# Designing a minibinder against an AraC effector-binding domain

The target is an AraC effector-binding domain-containing protein from Chitinophagaceae.

Target sequence: MNIKTYPPLTVLSSIHQTTIAELQKFGPVMAELYAEAGRKSFINGPLHWIYYGMDGNPDTVFTLEIAIPVRKAFLSSRFRVKELDFFKAITFPHEGPWEQLPGSHAQIMERLAENHIPVTNECREVFLNINFAEPEKNMTEIQIGVSPGKTQNRPNARKRLLPVYI

Starting binder: SQKEKILEILEKLKELAKERGSNSLANIFEFAYHFVKKNPLDEFVKDVAEAIAEYLGKEDKEFRKLFEELVKVLKE

A model of the two together, with the target as the first chain:
């Protein structure tokens, strides 16, 4: 298993309290984030979807942060420009349609639990390659936050279902 | 149609981004293409397309040319 520490990133972000069933509603938010970053000419990396407290349970309200890396800070009246902290994570590639992401998350969480790897409540999906016409060509990096040196209860792998969005 | 012309320009912008080695920018134009294709061409959709394309027109002559073509089509 490959542990990495990702450096701080300056991002234009939008933060939401949501459930799994509502994830498909964020297409317009994505459009507005890209439009704002486009007007400022600062886009500097792949789209991030960051989940805080997502556990696969359809009743769980969790925090979703949709973040676009930007070259430098600027003022935005609609969105937040902030610096994401260092992120220590185990990283897994996912090639293929986004509807397969929940299954990949479930398998990853099962493997981490079997190996007694303590995880945090933060995970990230980093969209390295996006192809709507040929979804089998999508490349998404799954980053699972890891905690230093605490044994924790095994994650419930069957609850790590992430619906595909537009 | 106006929509078809916009989609053609967004595809050219995507291919130019790939030529320049920027997969992040190619992804952005892929998103813009999809967004325009899936939605009625109202003022919100047009504004999104323009704003996304504007980024590159500030820093590269070939992107600026395509952005200016897009702006013309958006005003039809």
């Amino acid at each position: 298993m490959n542990i990495k520490t990702y450096p701080p990133l300056t991002v234009l972000s939008s933060i939401h309290q949501t459930t799994i069933a509502e994830l498909q509603k964020f297409g317009p938010v994505m459009a507005e984030l890209y439009a704002e970053a486009g007007r400022k000419s600062f886009i500097n990396g792949p789209l991030h979807w960051i989940y805080y407290g997502m556990d696969g349970n359809p009743d769980t309200v969790f925090t979703l942060e949709i973040a676009i890396p930007v070259r430098k800070a600027f003022l935005s009246s609609r969105f937040r420009v902030k610096e994401l902290d260092f992120f220590k994570a185990i990283t897994f590639p996912h090639e293929g349609p986004w509807e397969q992401l929940p299954g990949s998350h479930a398998q990853i969480m099962e493997r981490l639990a079997e190996n007694h790897i303590p995880v945090t409540n933060e995970c990230r999906e980093v969209f390295l390659n996006i192809n709507f016409a040929e979804p089998e060509k999508n490349m998404t990096e799954i980053q699972i936050g890891v905690s230093p040196g605490k044994t924790q209860n095994r994650p419930n792998a069957r609850k790590r279902l992430l619906p595909v969005y537009i | 149609s106006q929509k078809e012309k916009i989609l053609e320009i967004l595809e050219k912008l995507k291919e130019l981004a790939k030529e320049r080695g920027s997969n992040s920018l190619a992804n952005i134009f892929e998103f813009a293409y999809h967004f325009v294709k899936k939605n009625p061409l109202d003022e919100f959709v047009k504004d999104v397309a323009e704003a996304i394309a504007e980024y590159l027109g500030k820093e590269d002559k070939e992107f600026r040319k395509l952005f200016e073509e897009l702006v013309k089509v958006l005003k039809e």

All structures and outcomes here are computational predictions, untested by experiment.

## Charged side chains and the nonpolar center

Step 1 applies E30K+E54D to the starting design, the first parent. Binder E30, on helix 2, lies against target I130, N131 and F132 and hydrogen-bonds to the F132 backbone, while binder E54 only grazes target G38 and R39. The pair is predicted to be strongly deleterious, and no reliable complex emerges. Lysine cannot accept a backbone hydrogen bond as glutamate can, which may explain the loss, though neither change is tested alone.

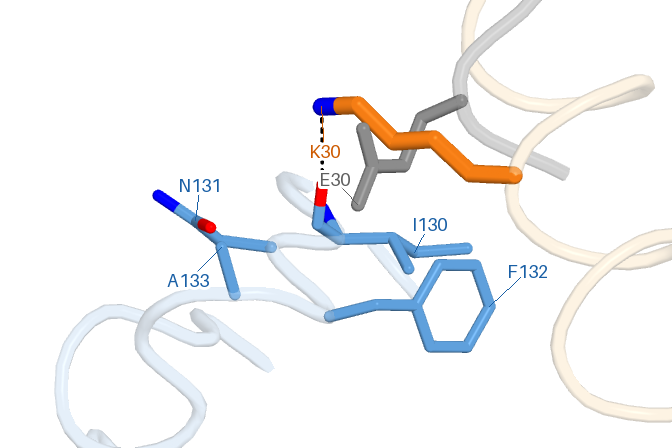
E30K beside target I130, N131 and F132, with the old side chain gray, the new one orange and target residues blue. These views use one predicted model apiece and draw its polar contacts as dashes; the text goes by what most predictions agree on, which may be fewer bonds.

Step 2, E59D, shortens a helix 3 side chain that forms a salt bridge with target R71. The change is predicted to be neutral, and the parent stays. Binder D59 makes no lasting contact, and the bridge between binder D47 and target R39 also disappears. Both ion pairs seem dispensable, perhaps because water competes well for exposed charges.

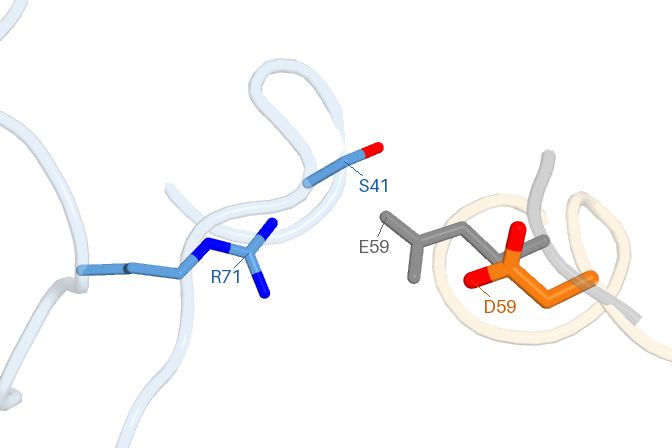
E59D near target S41 and R71.

Step 3 is F31I. The binder's F31 ring rests among target M30, A31, Y34 and F132. The modelled interaction gets weaker. Isoleucine keeps target Y34 and reaches I130 but loses the other three partners; binder S24 also leaves target G45, and binder D47 loses its salt bridge. A compact, branched side chain probably covers this broad nonpolar patch less well than a ring.

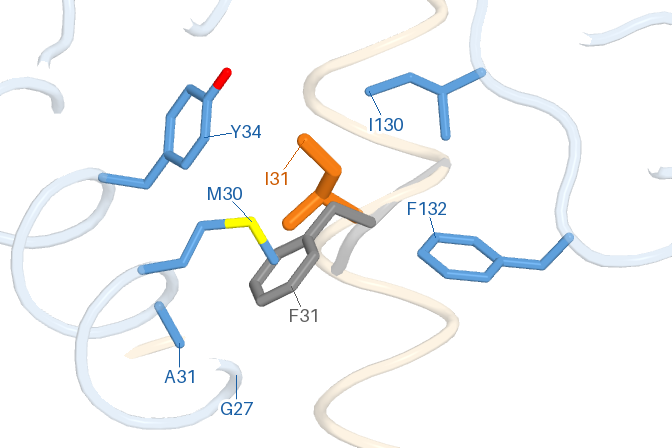
F31I among target M30, A31, Y34, I130 and F132.

Step 4 combines V48L+E59D. Binder V48 sits against target A31, and binder E59 pairs with target R71. The variant underperforms the parent in silico. Binder L48 merely brushes target A35, and the aspartate again has no partner. Since E59D alone is neutral, leucine is the likelier cause, perhaps being too long for the space against the target helix.

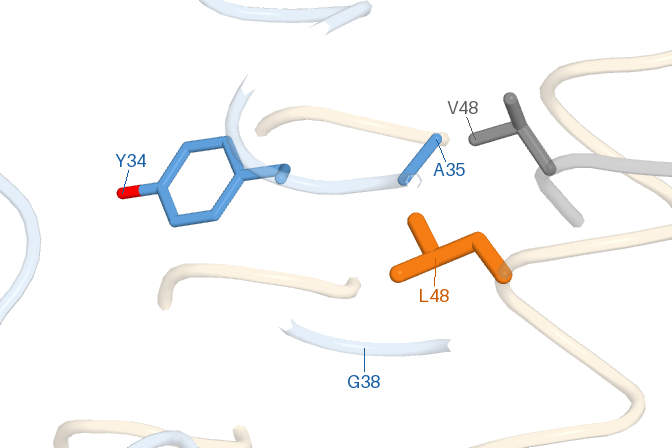
V48L near target Y34, A35 and G38, with the old binder superimposed on the new pose.

Step 5, F31S, puts a small polar residue in place of the ring that touches target M30, A31, Y34 and F132. This is computed to be highly unfavorable, and the binder can no longer be placed with confidence. The order of phenylalanine, then isoleucine, then serine suggests that this position depends on burying nonpolar surface.

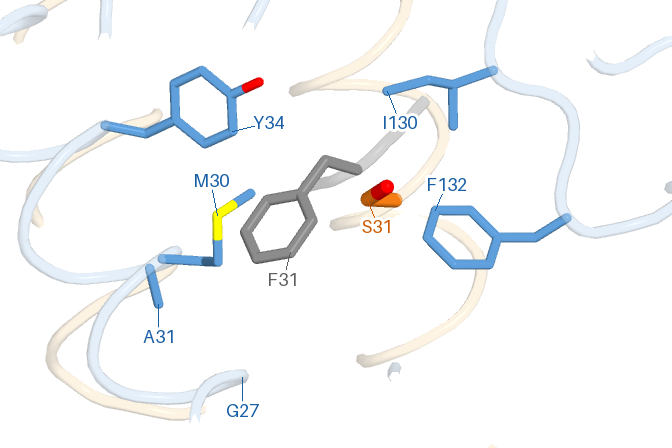
F31S overlaid on the parent's pose, near target M30, A31, Y34 and F132.

## Across the face of helices 2 and 3

Step 6 makes I28M+K38G+A51I+E59D. Binder I28 touches target Y34 and I43, binder A51 touches target A35 and R39, and binder E59 pairs with target R71; binder K38 has no regular partner. The modelled interaction gets much weaker. The methionine and isoleucine keep their predecessors' neighbors, and the two lost salt bridges are those already lost in step 2, so the contacts do not explain the result. Crowding at position 51 is one possibility.

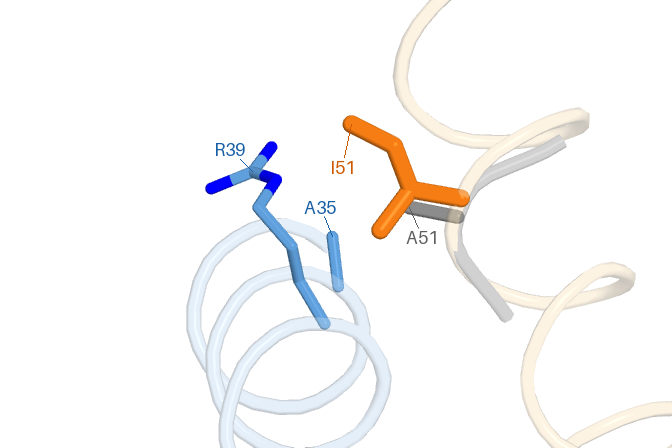
A51I against target A35 and R39.

Step 7 tests F31N+H34F+Y55S+K58R. Alongside binder F31 on the nonpolar patch, binder H34 leans on target F132. Binder Y55 covers target G38, S41 and F42 and hydrogen-bonds to the I43 backbone, while binder K58 bonds to the backbone of target R39. The set is predicted to be severely deleterious, leaving no dependable pose. A polar residue at position 31 could suffice, as in step 5, but the other changes may contribute.

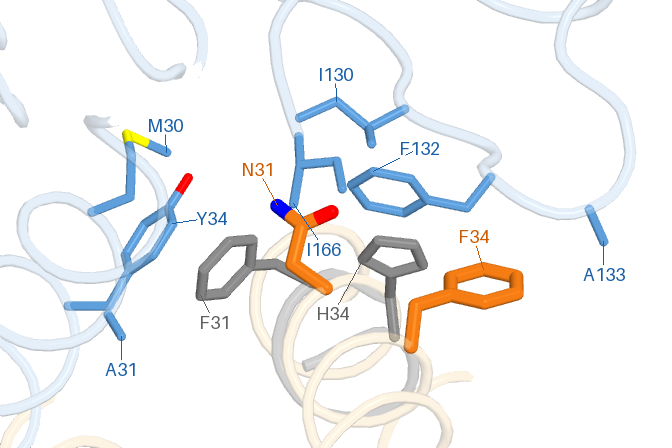
F31N+H34F overlaid on the parent's pose, near target M30, A31, Y34 and F132.

Step 8, F31W+H34I+Y55L+E59Q, replaces the same three binder rings, which meet target Y34, F132 and F42 among others, and removes the charge facing target R71. The variant greatly underperforms in silico, with no convincing bound arrangement. Tryptophan may be too large for the patch, and leucine has no side-chain hydrogen bond to offer, but these effects cannot be separated.

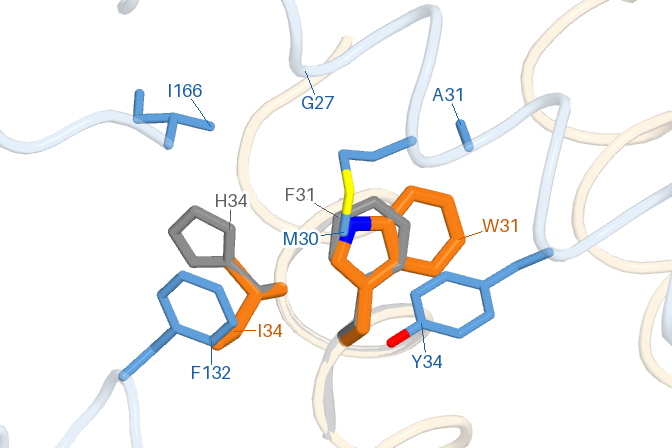
F31W+H34I overlaid on the parent's pose, near target M30, A31, Y34 and F132.

Step 9 introduces N23M+N27M+I28E+Y55W. Both binder asparagines hydrogen-bond to the backbone of target L128, and N27 also to that of target I130. Binder I28 meets target Y34 and I43, and binder Y55 lies along the target's F42 loop. The combination is computed to be very unfavorable, and its placement is uncertain. Plausibly, the methionines leave target backbone groups unpaired while glutamate brings charge into a nonpolar site.

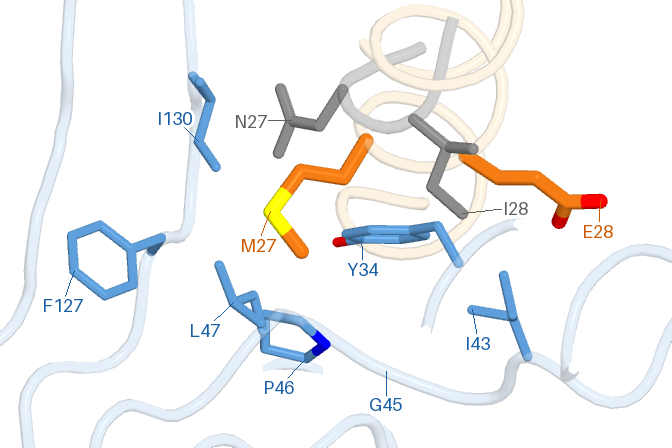
N27M+I28E near target Y34, I43, F127 and I130.

## Along the target helix and its neighboring loops

Step 10, still on the starting design, is F44Y+Y55N. Binder F44 rests on target E32, and binder Y55 contacts target G38, S41, F42 and the I43 backbone. The modelled interaction gets much stronger, and this variant becomes the parent. Binder Y44 adds a hydrogen bond to target E32, while binder N55 touches target G38 and F42 and bonds to the G38 backbone. Either new bond could account for the gain, as could a closer fit of the smaller residue at 55.

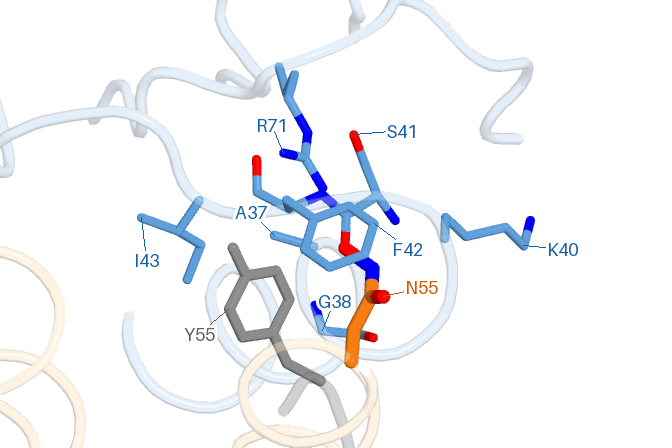
Y55N beside target G38, S41, F42 and I43.

Step 11 applies D42N+Y44T. Binder D42, in a loop, has no persistent contact, whereas binder Y44 touches and hydrogen-bonds to target E32. The pair is predicted to be strongly deleterious. Neither new residue holds a contact with the target, so the simplest inference is that threonine is too short to span the gap that a ring fills.

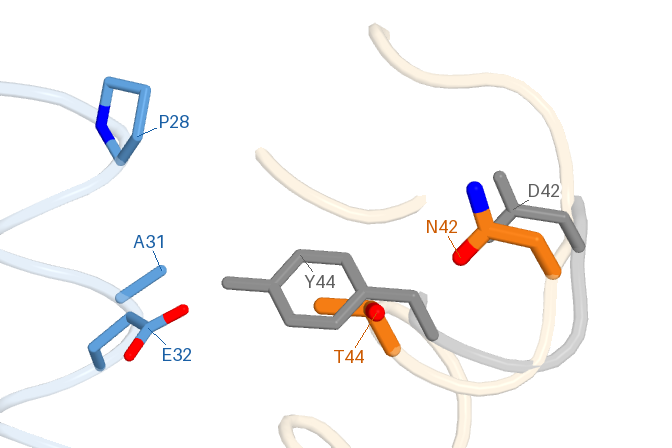
D42N+Y44T, with target P28, A31 and E32.

Step 12 is N27D+E30R+Y44F+A51L. In this parent, binder N27 bonds to the backbone of target F127, L128 and I130, and binder E30 to that of target F132. Binder Y44 meets target E32, and binder A51 meets target A35 and R39. The variant underperforms by a wide margin in silico and yields no trustworthy pose. Aspartate lacks asparagine's hydrogen-bond donor and arginine lacks glutamate's acceptors, so pairing with the target backbone probably suffers, although no change is isolated.

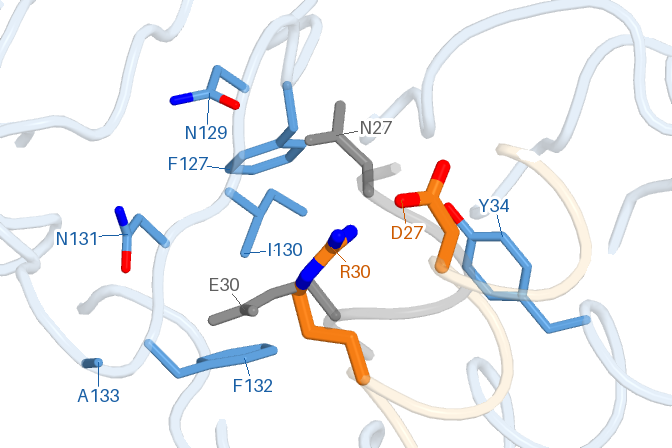
N27D+E30R beside target F127, N129, I130, N131 and F132.

Step 13 joins F31I+A51E. Binder F31 here touches target M30, A31 and Y34, and binder A51 faces target A35 and R39. The result is computed to be highly unfavorable. Binder E51 gains a salt bridge to target R39 and binder I52 reaches target A35, but binder I31 touches only target Y34 and I130, and binder S24 again leaves target G45. The new ion pair apparently cannot offset the missing ring, and bulk at 51 may add to the cost.

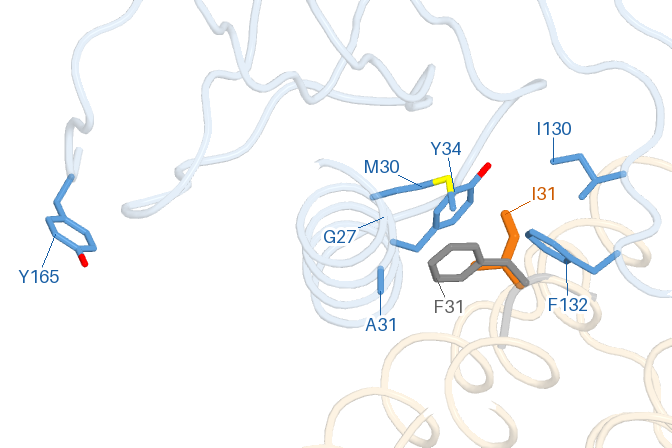
F31I among target M30, A31, Y34 and I130.

Step 14, I28A, trims a binder side chain lying against target Y34 and I43. The change is predicted to be beneficial and is carried forward. Alanine keeps only target Y34, but a backbone-to-backbone hydrogen bond appears between binder A51 and target R39. Removing bulk may let the helices settle closer, so a lost contact need not be a penalty.

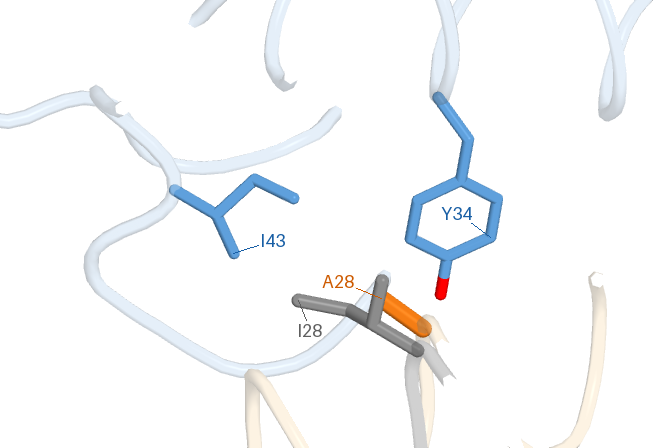
I28A next to target Y34 and I43.

Step 15 makes S22F+Y44F+A51G+F63G. Binder S22, in a loop, and F63, on helix 4, have no stable target contacts. Binder Y44 bonds to target E32, and binder A51 lies against target A35 and R39. The variant outperforms the parent in silico and replaces it. Binder F22 now reaches target F42, binder F44 trades its hydrogen bond for packing across target P28 and E32, and binder G51 only skims the target helix. Binder F35 gains target P28, and binder D47 gains a salt bridge and a backbone hydrogen bond with target R39, while binder N55 loses a bond to that residue's backbone. Added aromatic packing and a closer approach at 51 may both help, but no single change can be credited.

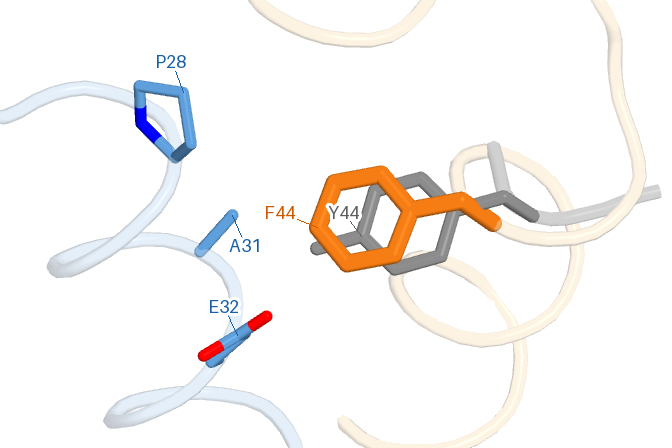
Y44F beside target P28, A31 and E32.

## The whole interface

The best design is that of step 15, which differs from the start by S22F+I28A+A51G+Y55N+F63G. Its interface is predicted with confidence, and its modelled interaction is much stronger than the starting one.

Final binder: SQKEKILEILEKLKELAKERGFNSLANAFEFAYHFVKKNPLDEFVKDVAEGIAENLGKEDKEGRKLFEELVKVLKE

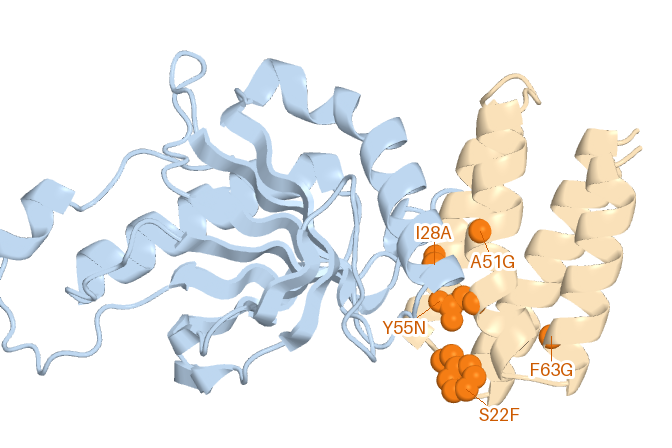
The final complex, with the target pale blue, the binder pale orange and side chains that differ from the start as orange spheres.

The predictions favor phenylalanine at binder position 31, covering target M30, A31, Y34 and F132, with binder N27 and E30 hydrogen-bonding to the target backbone between F127 and F132. They favor compact residues against the target helix: alanine at 28, probably valine at 48, and alanine or glycine at 51. Position 44 appears to need a ring, either phenylalanine or tyrosine. Asparagine at 55 and phenylalanine at 22 seem to suit the region around target F42. Among these preferences, only those at 28 and 31 rest on single changes.

The predictions argue against smaller or polar residues at 31 and, less directly, against a positive charge at 30 or added bulk at 48 and 51. The salt bridges to target R39 and R71 appear secondary, and are not worth pursuing at the expense of close packing.